Biochemist: The target is the ribonuclease P protein component from Bacteria candidate phyla: MLAAQNRLSKKTDFDAVLRGRARFTSKALYMKARPNKREVSRIGIMISKKVAKSAVTRNRIRRIIREEIGERIGDTRRECDMVFVGLPGLEKLSATEIRETTAKLIKEARVLC

The starting antibody Fv, numbered sequentially along each chain, is: VH: EVQLVQSGAEVKKPGASVKVSCKASGYTSTSDYSYWVRQAPGQGLEWIGEINLKKGKTNFNEKFKSRATLTVDTSTSTAYLELSSLRSEDTAVYYCARGSRFAYWGQGTLVTVSS VL: DIQMTQSPSSLSASVGDRVTITCKASQNIYWYFAWFQQKPGKAPKGLIYSGSLLQSGVPSRFSGSGSGTDFTLTISSLQPEDFATYYCQQSYSYPLTFGQGTKVEIK

The two are predicted to dock like this:
Amino acid sequence: MLAAQNRLSKKTDFDAVLRGRARFTSKALYMKARPNKREVSRIGIMISKKVAKSAVTRNRIRRIIREEIGERIGDTRRECDMVFVGLPGLEKLSATEIRETTAKLIKEARVLC
Amino acid sequence: EVQLVQSGAEVKKPGASVKVSCKASGYTSTSDYSYWVRQAPGQGLEWIGEINLKKGKTNFNEKFKSRATLTVDTSTSTAYLELSSLRSEDTAVYYCARGSRFAYWGQGTLVTVSS
Amino acid sequence: DIQMTQSPSSLSASVGDRVTITCKASQNIYWYFAWFQQKPGKAPKGLIYSGSLLQSGVPSRFSGSGSGTDFTLTISSLQPEDFATYYCQQSYSYPLTFGQGTKVEIK
């Protein structure tokens, strides 16, 4: 499970990451990242009602993404803030596909090695 | 206070091998990597490679891949670079570094290769 | 390999001068960029990481800017302890590569 120190929580921090130019997209998921001054990476996950109306479904997707990131977060040498944003169609992916897409975004951005 | 202490200077003949040690002490670091960089006399910095301290995965500059070995002894907090088939152009100061931002550097180890 | 090209190769300056050093990457490296300072006989010391962020303990007269391919190190008011060689580095793609260095000397 992803530790509290690795969770992005403030709206201003989300906004700062989302203003960045670096965007990585795979299937119905994209990620933006920005360097931070901390000694740890932090993750935000945005799954709106436009992606899935059910809170149960949205929370399932968030949990899958957090678990995949949690497996890798201790290996970071490139501390940054990251925001993952769901797009319509994400709710139709299997748990395996969501994990694979998440891992692909991390690898392409080279944020967690 | 984090300190990286490297082994002492070495003089080698062409064809020999050298093994440089880098012992970390005073660490509270969350860094997963040990880096190796060299500098020939009067020249710039050249990245040799890196090793992940927890997983042992290495990445090398291709120039050195066939001759360089990186290892870690976690019980002594010591990283090692071994370079084989030495040539005179391998004469350099060899540095270790740690931290995701190359925050901590060893004092350097001079390796001289001469016949 | 990503080539890192510094300009100038050397410069002479006086205490109090504003000094600017540039570094150009041969391809987009986003923010995976750092500046190092090295004095004779010493190990390199990190100054700037992620393009513009100051390493701990580095004086505020040092600043970094840029992203993508063009990066700049600025020393706003040169001090006696700042006479050194400066190196840029990319960490976006293997192998990690350094610029050739910029020597800052006393005028």

Structural biologist: The structures are modeled, so every effect on binding is a prediction, not a measurement.

Biochemist: What does heavy-chain R101->K do?

Structural biologist: It is predicted to impair binding severely. The arginine forms a salt bridge with target E79 and hydrogen-bonds to the backbone of target R38. Lysine keeps the charge but yields no reliable pose, suggesting that arginine's branched guanidinium group is needed to hold both partners.

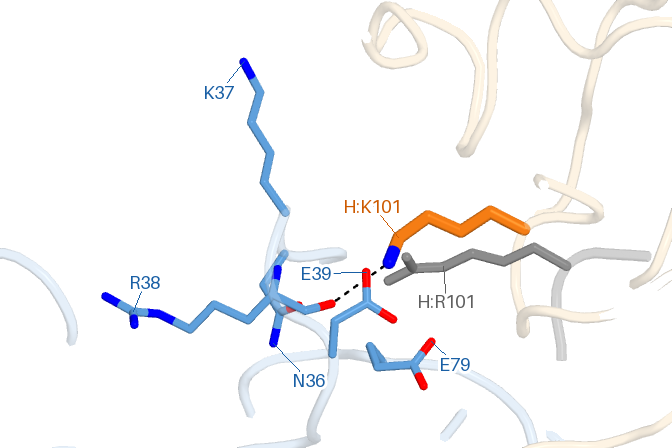
Heavy-chain R101->K near target R38 and E79, with the old side chain gray, the new one orange and target residues blue. These views use one predicted model apiece and draw its polar contacts as dashes; some don't hold up in repeat predictions, and the text doesn't count them.

Biochemist: And heavy-chain S100->G with light-chain Y30->F?

Structural biologist: The pair is predicted to impair binding sharply. The serine touches target R77 and hydrogen-bonds to E79, while the tyrosine rests against target A22. Both mutations remove a hydroxyl, but the variant cannot be placed confidently, and either could be responsible.

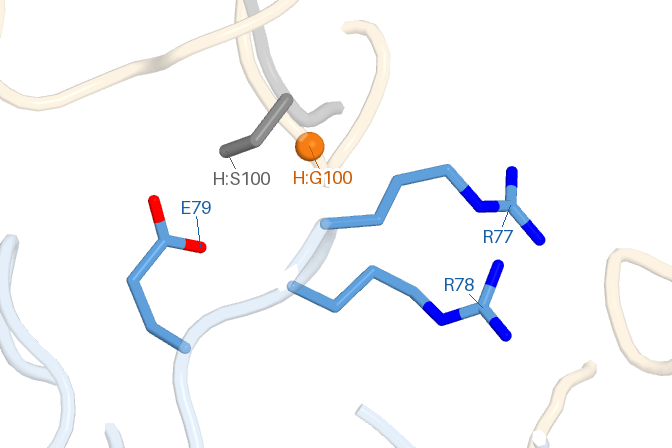
Heavy-chain S100->G beside target R77, R78 and E79.

Biochemist: What about heavy-chain S100->K with light-chain L53->F?

Structural biologist: This variant is predicted to improve binding and becomes the best design so far. Lysine replaces serine's hydrogen bond to target E79 with a salt bridge and adds a hydrogen bond to target T76. Phenylalanine extends leucine's contact with target K37 to P35 and N36. Charge pairing and broader packing may both help.

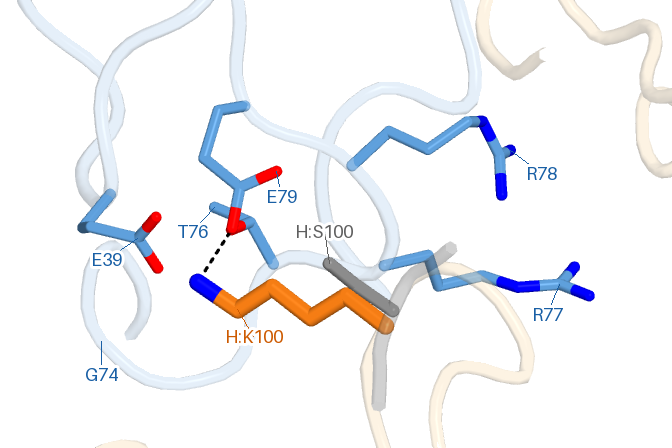
Heavy-chain S100->K with target T76, R77 and E79.

Biochemist: On that background, how does heavy-chain T30->I fare?

Structural biologist: Predicted binding is about the same, so threonine stays. It only grazes target E39, and isoleucine finds no stable partner, as suits a peripheral position.

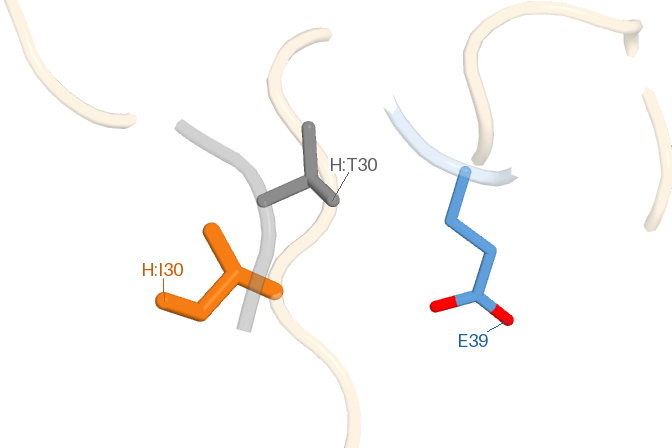
Heavy-chain T30->I near target E39.

Biochemist: What happens with heavy-chain K55->H and light-chain W31->V?

Structural biologist: Together they are predicted to impair binding greatly. The lysine pairs with target D75, and the tryptophan spreads over target A22, A33, R34 and P35. Histidine is mostly neutral and valine much smaller, so both interactions probably suffer, though no dependable pose emerges to show it.

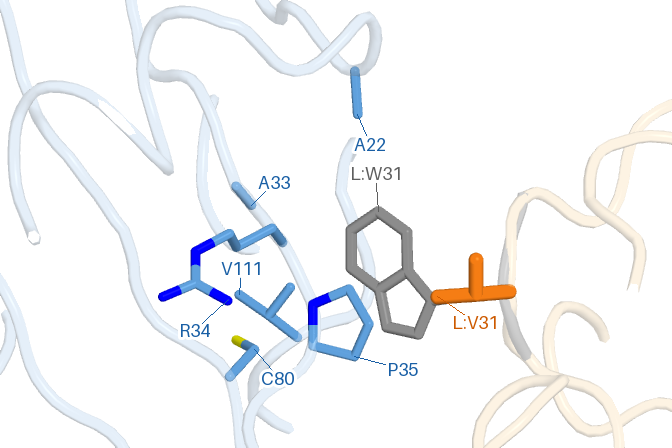
Light-chain W31->V laid onto the earlier design's pose, with target A22, A33, R34 and P35.

Biochemist: And heavy-chain D32->Q with light-chain S50->G?

Structural biologist: These are predicted to impair binding heavily. The aspartate merely brushes target T76, and the serine lies against target P35. The variant has no trustworthy pose, and those modest contacts don't explain so large a loss.

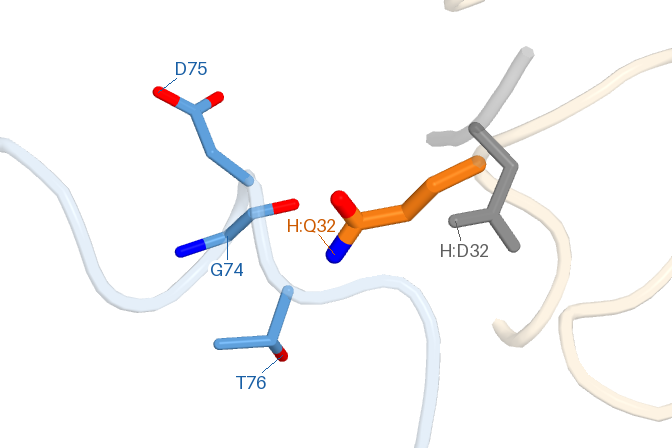
Heavy-chain D32->Q near target G74, D75 and T76.

Biochemist: How about heavy-chain S31->N with light-chain Y32->E?

Structural biologist: The combination is predicted to impair binding badly. Asparagine gains a hydrogen bond to the backbone of target G74, and glutamate a salt bridge with target R78, but tyrosine's bond to the backbone of target A109 disappears. Partly burying a charge may cost more than the bridge repays.

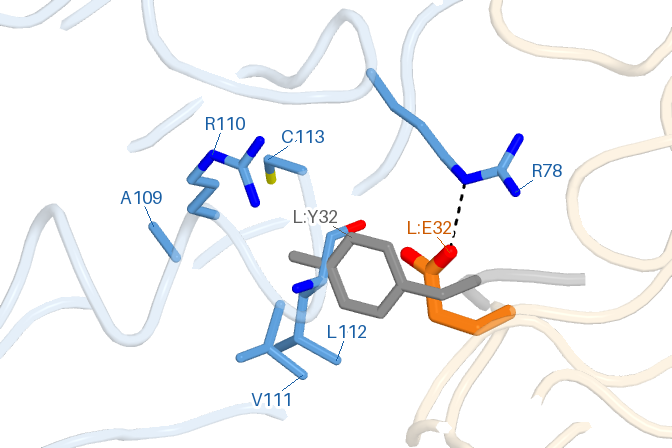
Light-chain Y32->E with target R78, A109 and L112.

Biochemist: What of heavy-chain S31->G and Y33->D, plus light-chain Y94->W?

Structural biologist: Binding is predicted to stay roughly level, and none is kept. Heavy-chain position 33 loses target C113, while light-chain position 94 and heavy-chain E50 lose their hold on target R77. The contacts don't reveal why this is tolerated.

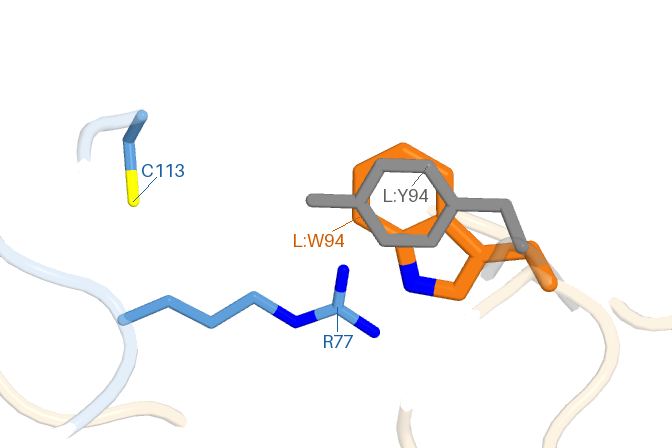
Light-chain Y94->W near target R77 and C113.

Biochemist: And heavy-chain T30->R and Y33->V, with light-chain Y49->M?

Structural biologist: This set is predicted to impair binding severely. Beforehand, heavy-chain Y33 meets target C113, while the other two only skim the target's N36 to E39 loop. No reliable pose results. Light-chain Y49 is a framework residue and might support the binding loops, but its effect isn't isolated.

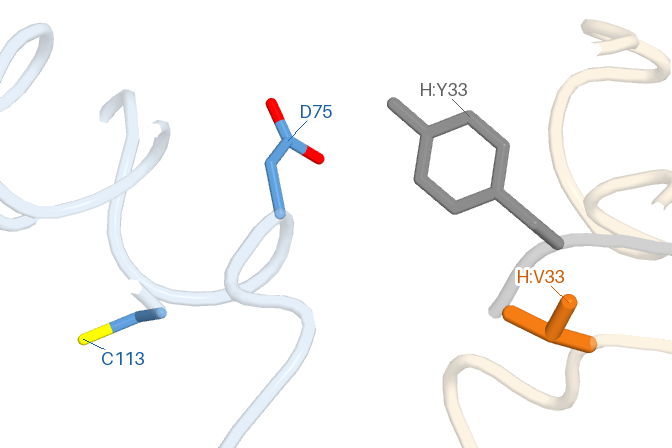
Heavy-chain Y33->V near target D75 and C113.

Biochemist: What do heavy-chain N52->Y and A103->S do alongside light-chain Y94->F?

Structural biologist: They are predicted to improve binding, and all three join the best design so far. Where asparagine scarcely reaches target D75, tyrosine hydrogen-bonds to it and touches target C113. Heavy-chain K54 also gains a salt bridge to that aspartate. Phenylalanine stays against target R77 without the old hydrogen bond, and heavy-chain position 103 makes no lasting contact. The firmer grip around target D75 is a plausible cause.

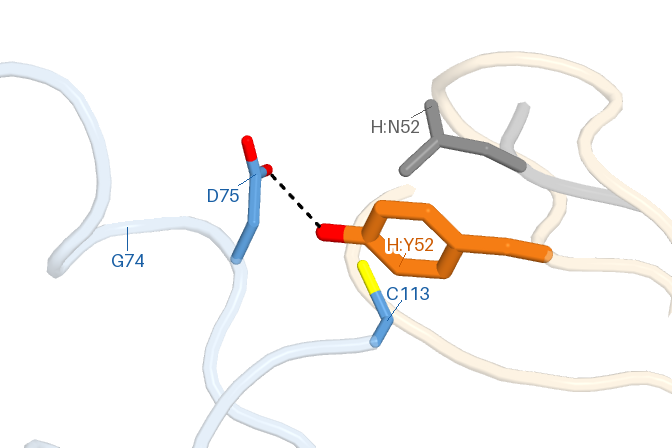
Heavy-chain N52->Y with target G74, D75 and C113.

Biochemist: From there, what about heavy-chain K54->Y with light-chain W31->V and Y92->E?

Structural biologist: That variant is predicted to impair binding greatly. It gives up lysine's salt bridge to target D75, tryptophan's broad footprint and light-chain Y92's backbone hydrogen bond to target R110. The antibody shifts, and new contacts around target G70, G74 and D75 apparently fail to compensate.

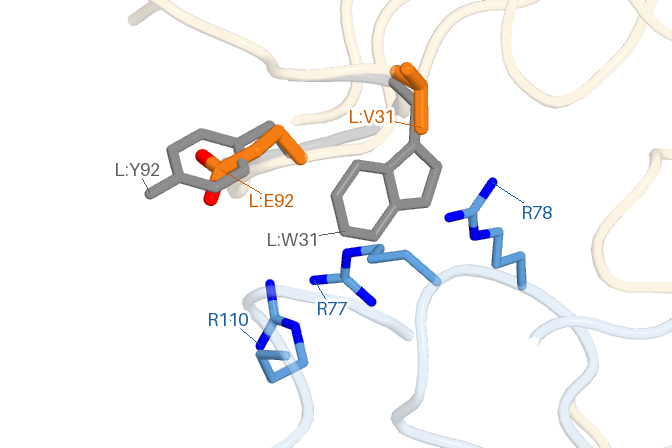
Light-chain W31->V and Y92->E near target R77, R78 and R110, with the old binder laid onto the new pose.

Biochemist: And heavy-chain K57->Y with light-chain W31->A and L96->Y?

Structural biologist: They are predicted to impair binding sharply. The pose moves and the new tyrosines reach target R110 and R77, respectively, but alanine retains only a faint touch on target P35. Losing the large ring is again a likely contributor.

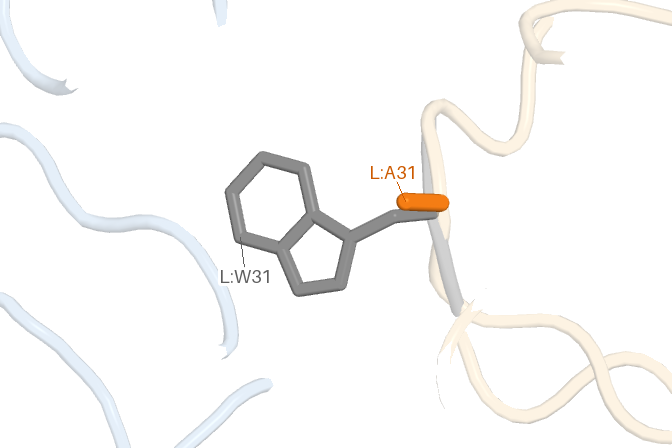
Light-chain W31->A, with the old binder laid onto the new pose.

Biochemist: What does heavy-chain Y35->V do alone?

Structural biologist: It is predicted to impair binding. Tyrosine's marginal contact with target R78 vanishes, and that arginine trades a backbone hydrogen bond from heavy-chain K100 for one from light-chain S91. The ring may help position its neighbors.

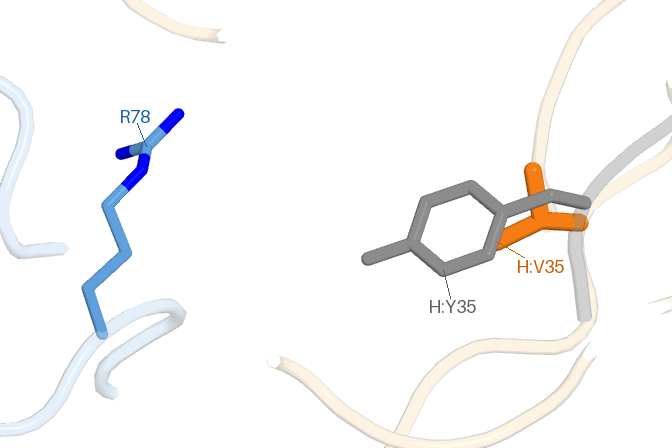
Heavy-chain Y35->V beside target R78.

Biochemist: How do light-chain Y30->Q, W31->M and Y92->W fare?

Structural biologist: The trio is predicted to impair binding. Glutamine meets target R21 instead of A22 and F24, and methionine keeps only target P35 from the old footprint. The new tryptophan reaches target A22 and L112 but drops the hydrogen bond to R110. A flexible chain may be a poor substitute for a flat ring.

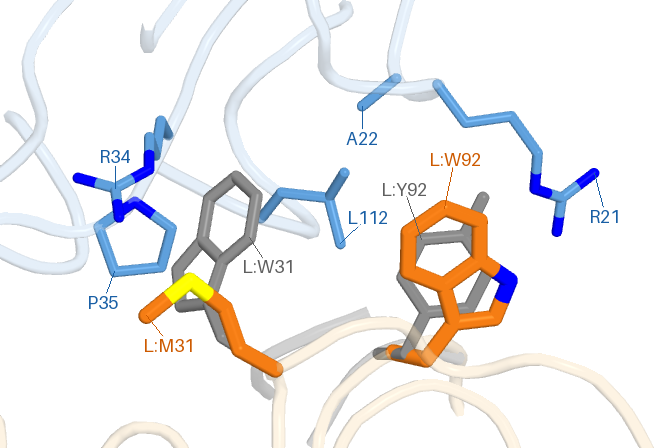
Light-chain W31->M and Y92->W near target A22, P35 and L112, with the old binder laid onto the new pose.

Biochemist: And heavy-chain K57->I?

Structural biologist: Little change in binding is predicted, so lysine remains. Either side chain just brushes target C113, suggesting the charge matters little here.

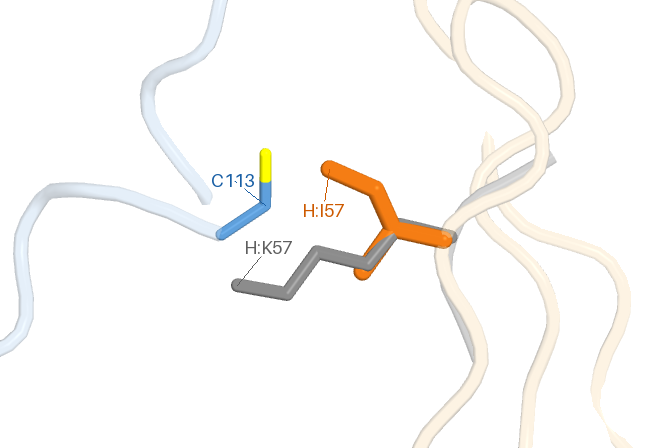
Heavy-chain K57->I near target C113.

Biochemist: What about light-chain Y32->V?

Structural biologist: This mutation is predicted to improve binding and is carried forward. Valine gives up target R110 and the hydrogen bond to A109, but keeps R78 and gains L112. Light-chain Y30 also reaches target L112, and heavy-chain Y52 bonds to the backbone of target G74, although some heavy-chain contacts with target R77 and C113 go. A compact nonpolar residue may allow a snugger fit, consistent with the glutamate variant's poor showing.

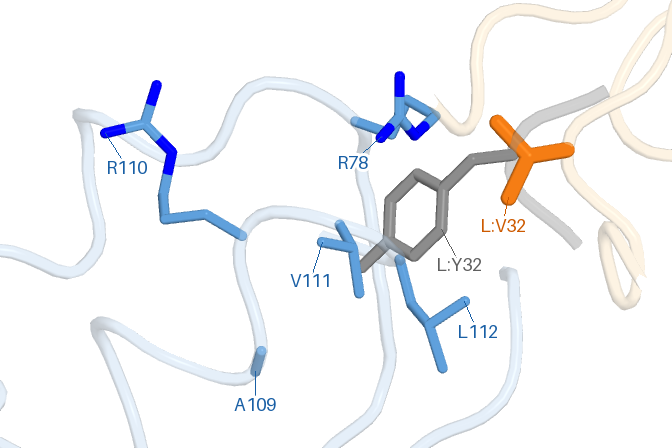
Light-chain Y32->V with target R78, A109, R110 and L112.

Biochemist: And heavy-chain S31->R with light-chain W31->H and F94->Y?

Structural biologist: These are predicted to impair binding. Arginine gains a salt bridge to target D75, but heavy-chain K100 loses its bridge to target E79. Histidine covers only target P35 and L112, and tyrosine sits more loosely against target R77. The losses seem to outweigh the gain.

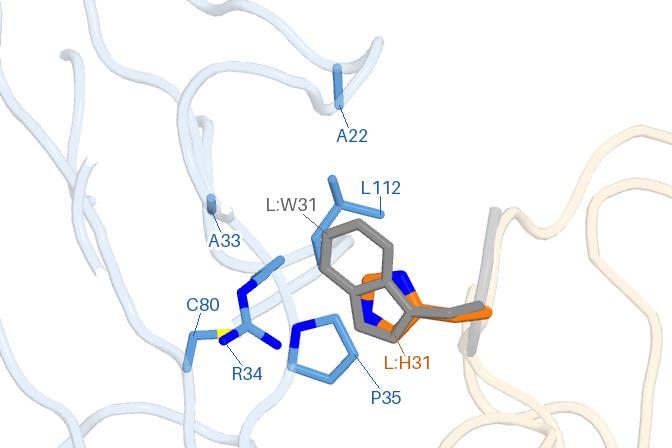
Light-chain W31->H with target A22, P35 and L112.

Biochemist: Which design is best overall?

Structural biologist: The one carrying heavy-chain N52->Y, S100->K and A103->S with light-chain Y32->V, L53->F and Y94->F. It is predicted to improve binding greatly over the start, with a confidently modeled interface: VH: EVQLVQSGAEVKKPGASVKVSCKASGYTSTSDYSYWVRQAPGQGLEWIGEIYLKKGKTNFNEKFKSRATLTVDTSTSTAYLELSSLRSEDTAVYYCARGKRFSYWGQGTLVTVSS VL: DIQMTQSPSSLSASVGDRVTITCKASQNIYWVFAWFQQKPGKAPKGLIYSGSFLQSGVPSRFSGSGSGTDFTLTISSLQPEDFATYYCQQSYSFPLTFGQGTKVEIK

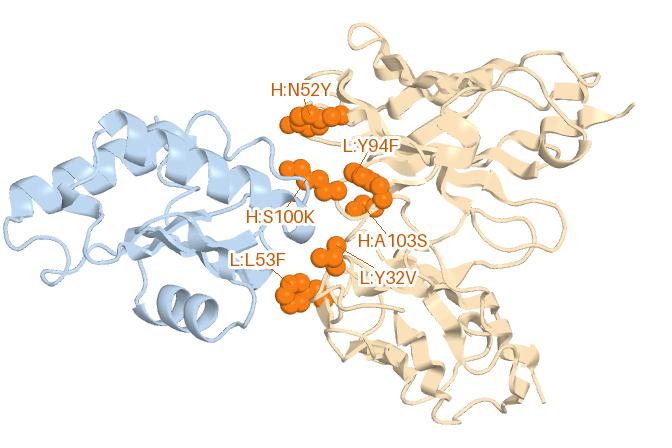
The final complex, with the target pale blue, the binder pale orange and mutated side chains as orange spheres.

Biochemist: So what does this target want from a binder?

Structural biologist: The predictions favor positive charges facing its acidic loop residues: heavy-chain K54 and K55 at target D75, supported by heavy-chain Y52, and heavy-chain K100 and R101 at target E79. Between them, target R77 meets heavy-chain Y33 and E50 and light-chain F94.

On the light chain, they favor broad aromatics, W31 and F53, around target P35, and a small nonpolar residue at position 32 against target R78 and L112.

They disfavor lysine at heavy-chain 101 and valine at heavy-chain 35. Every variant shrinking light-chain W31 also fares worse, though always alongside other mutations. A new salt bridge is no guarantee of better predicted binding when existing contacts are lost.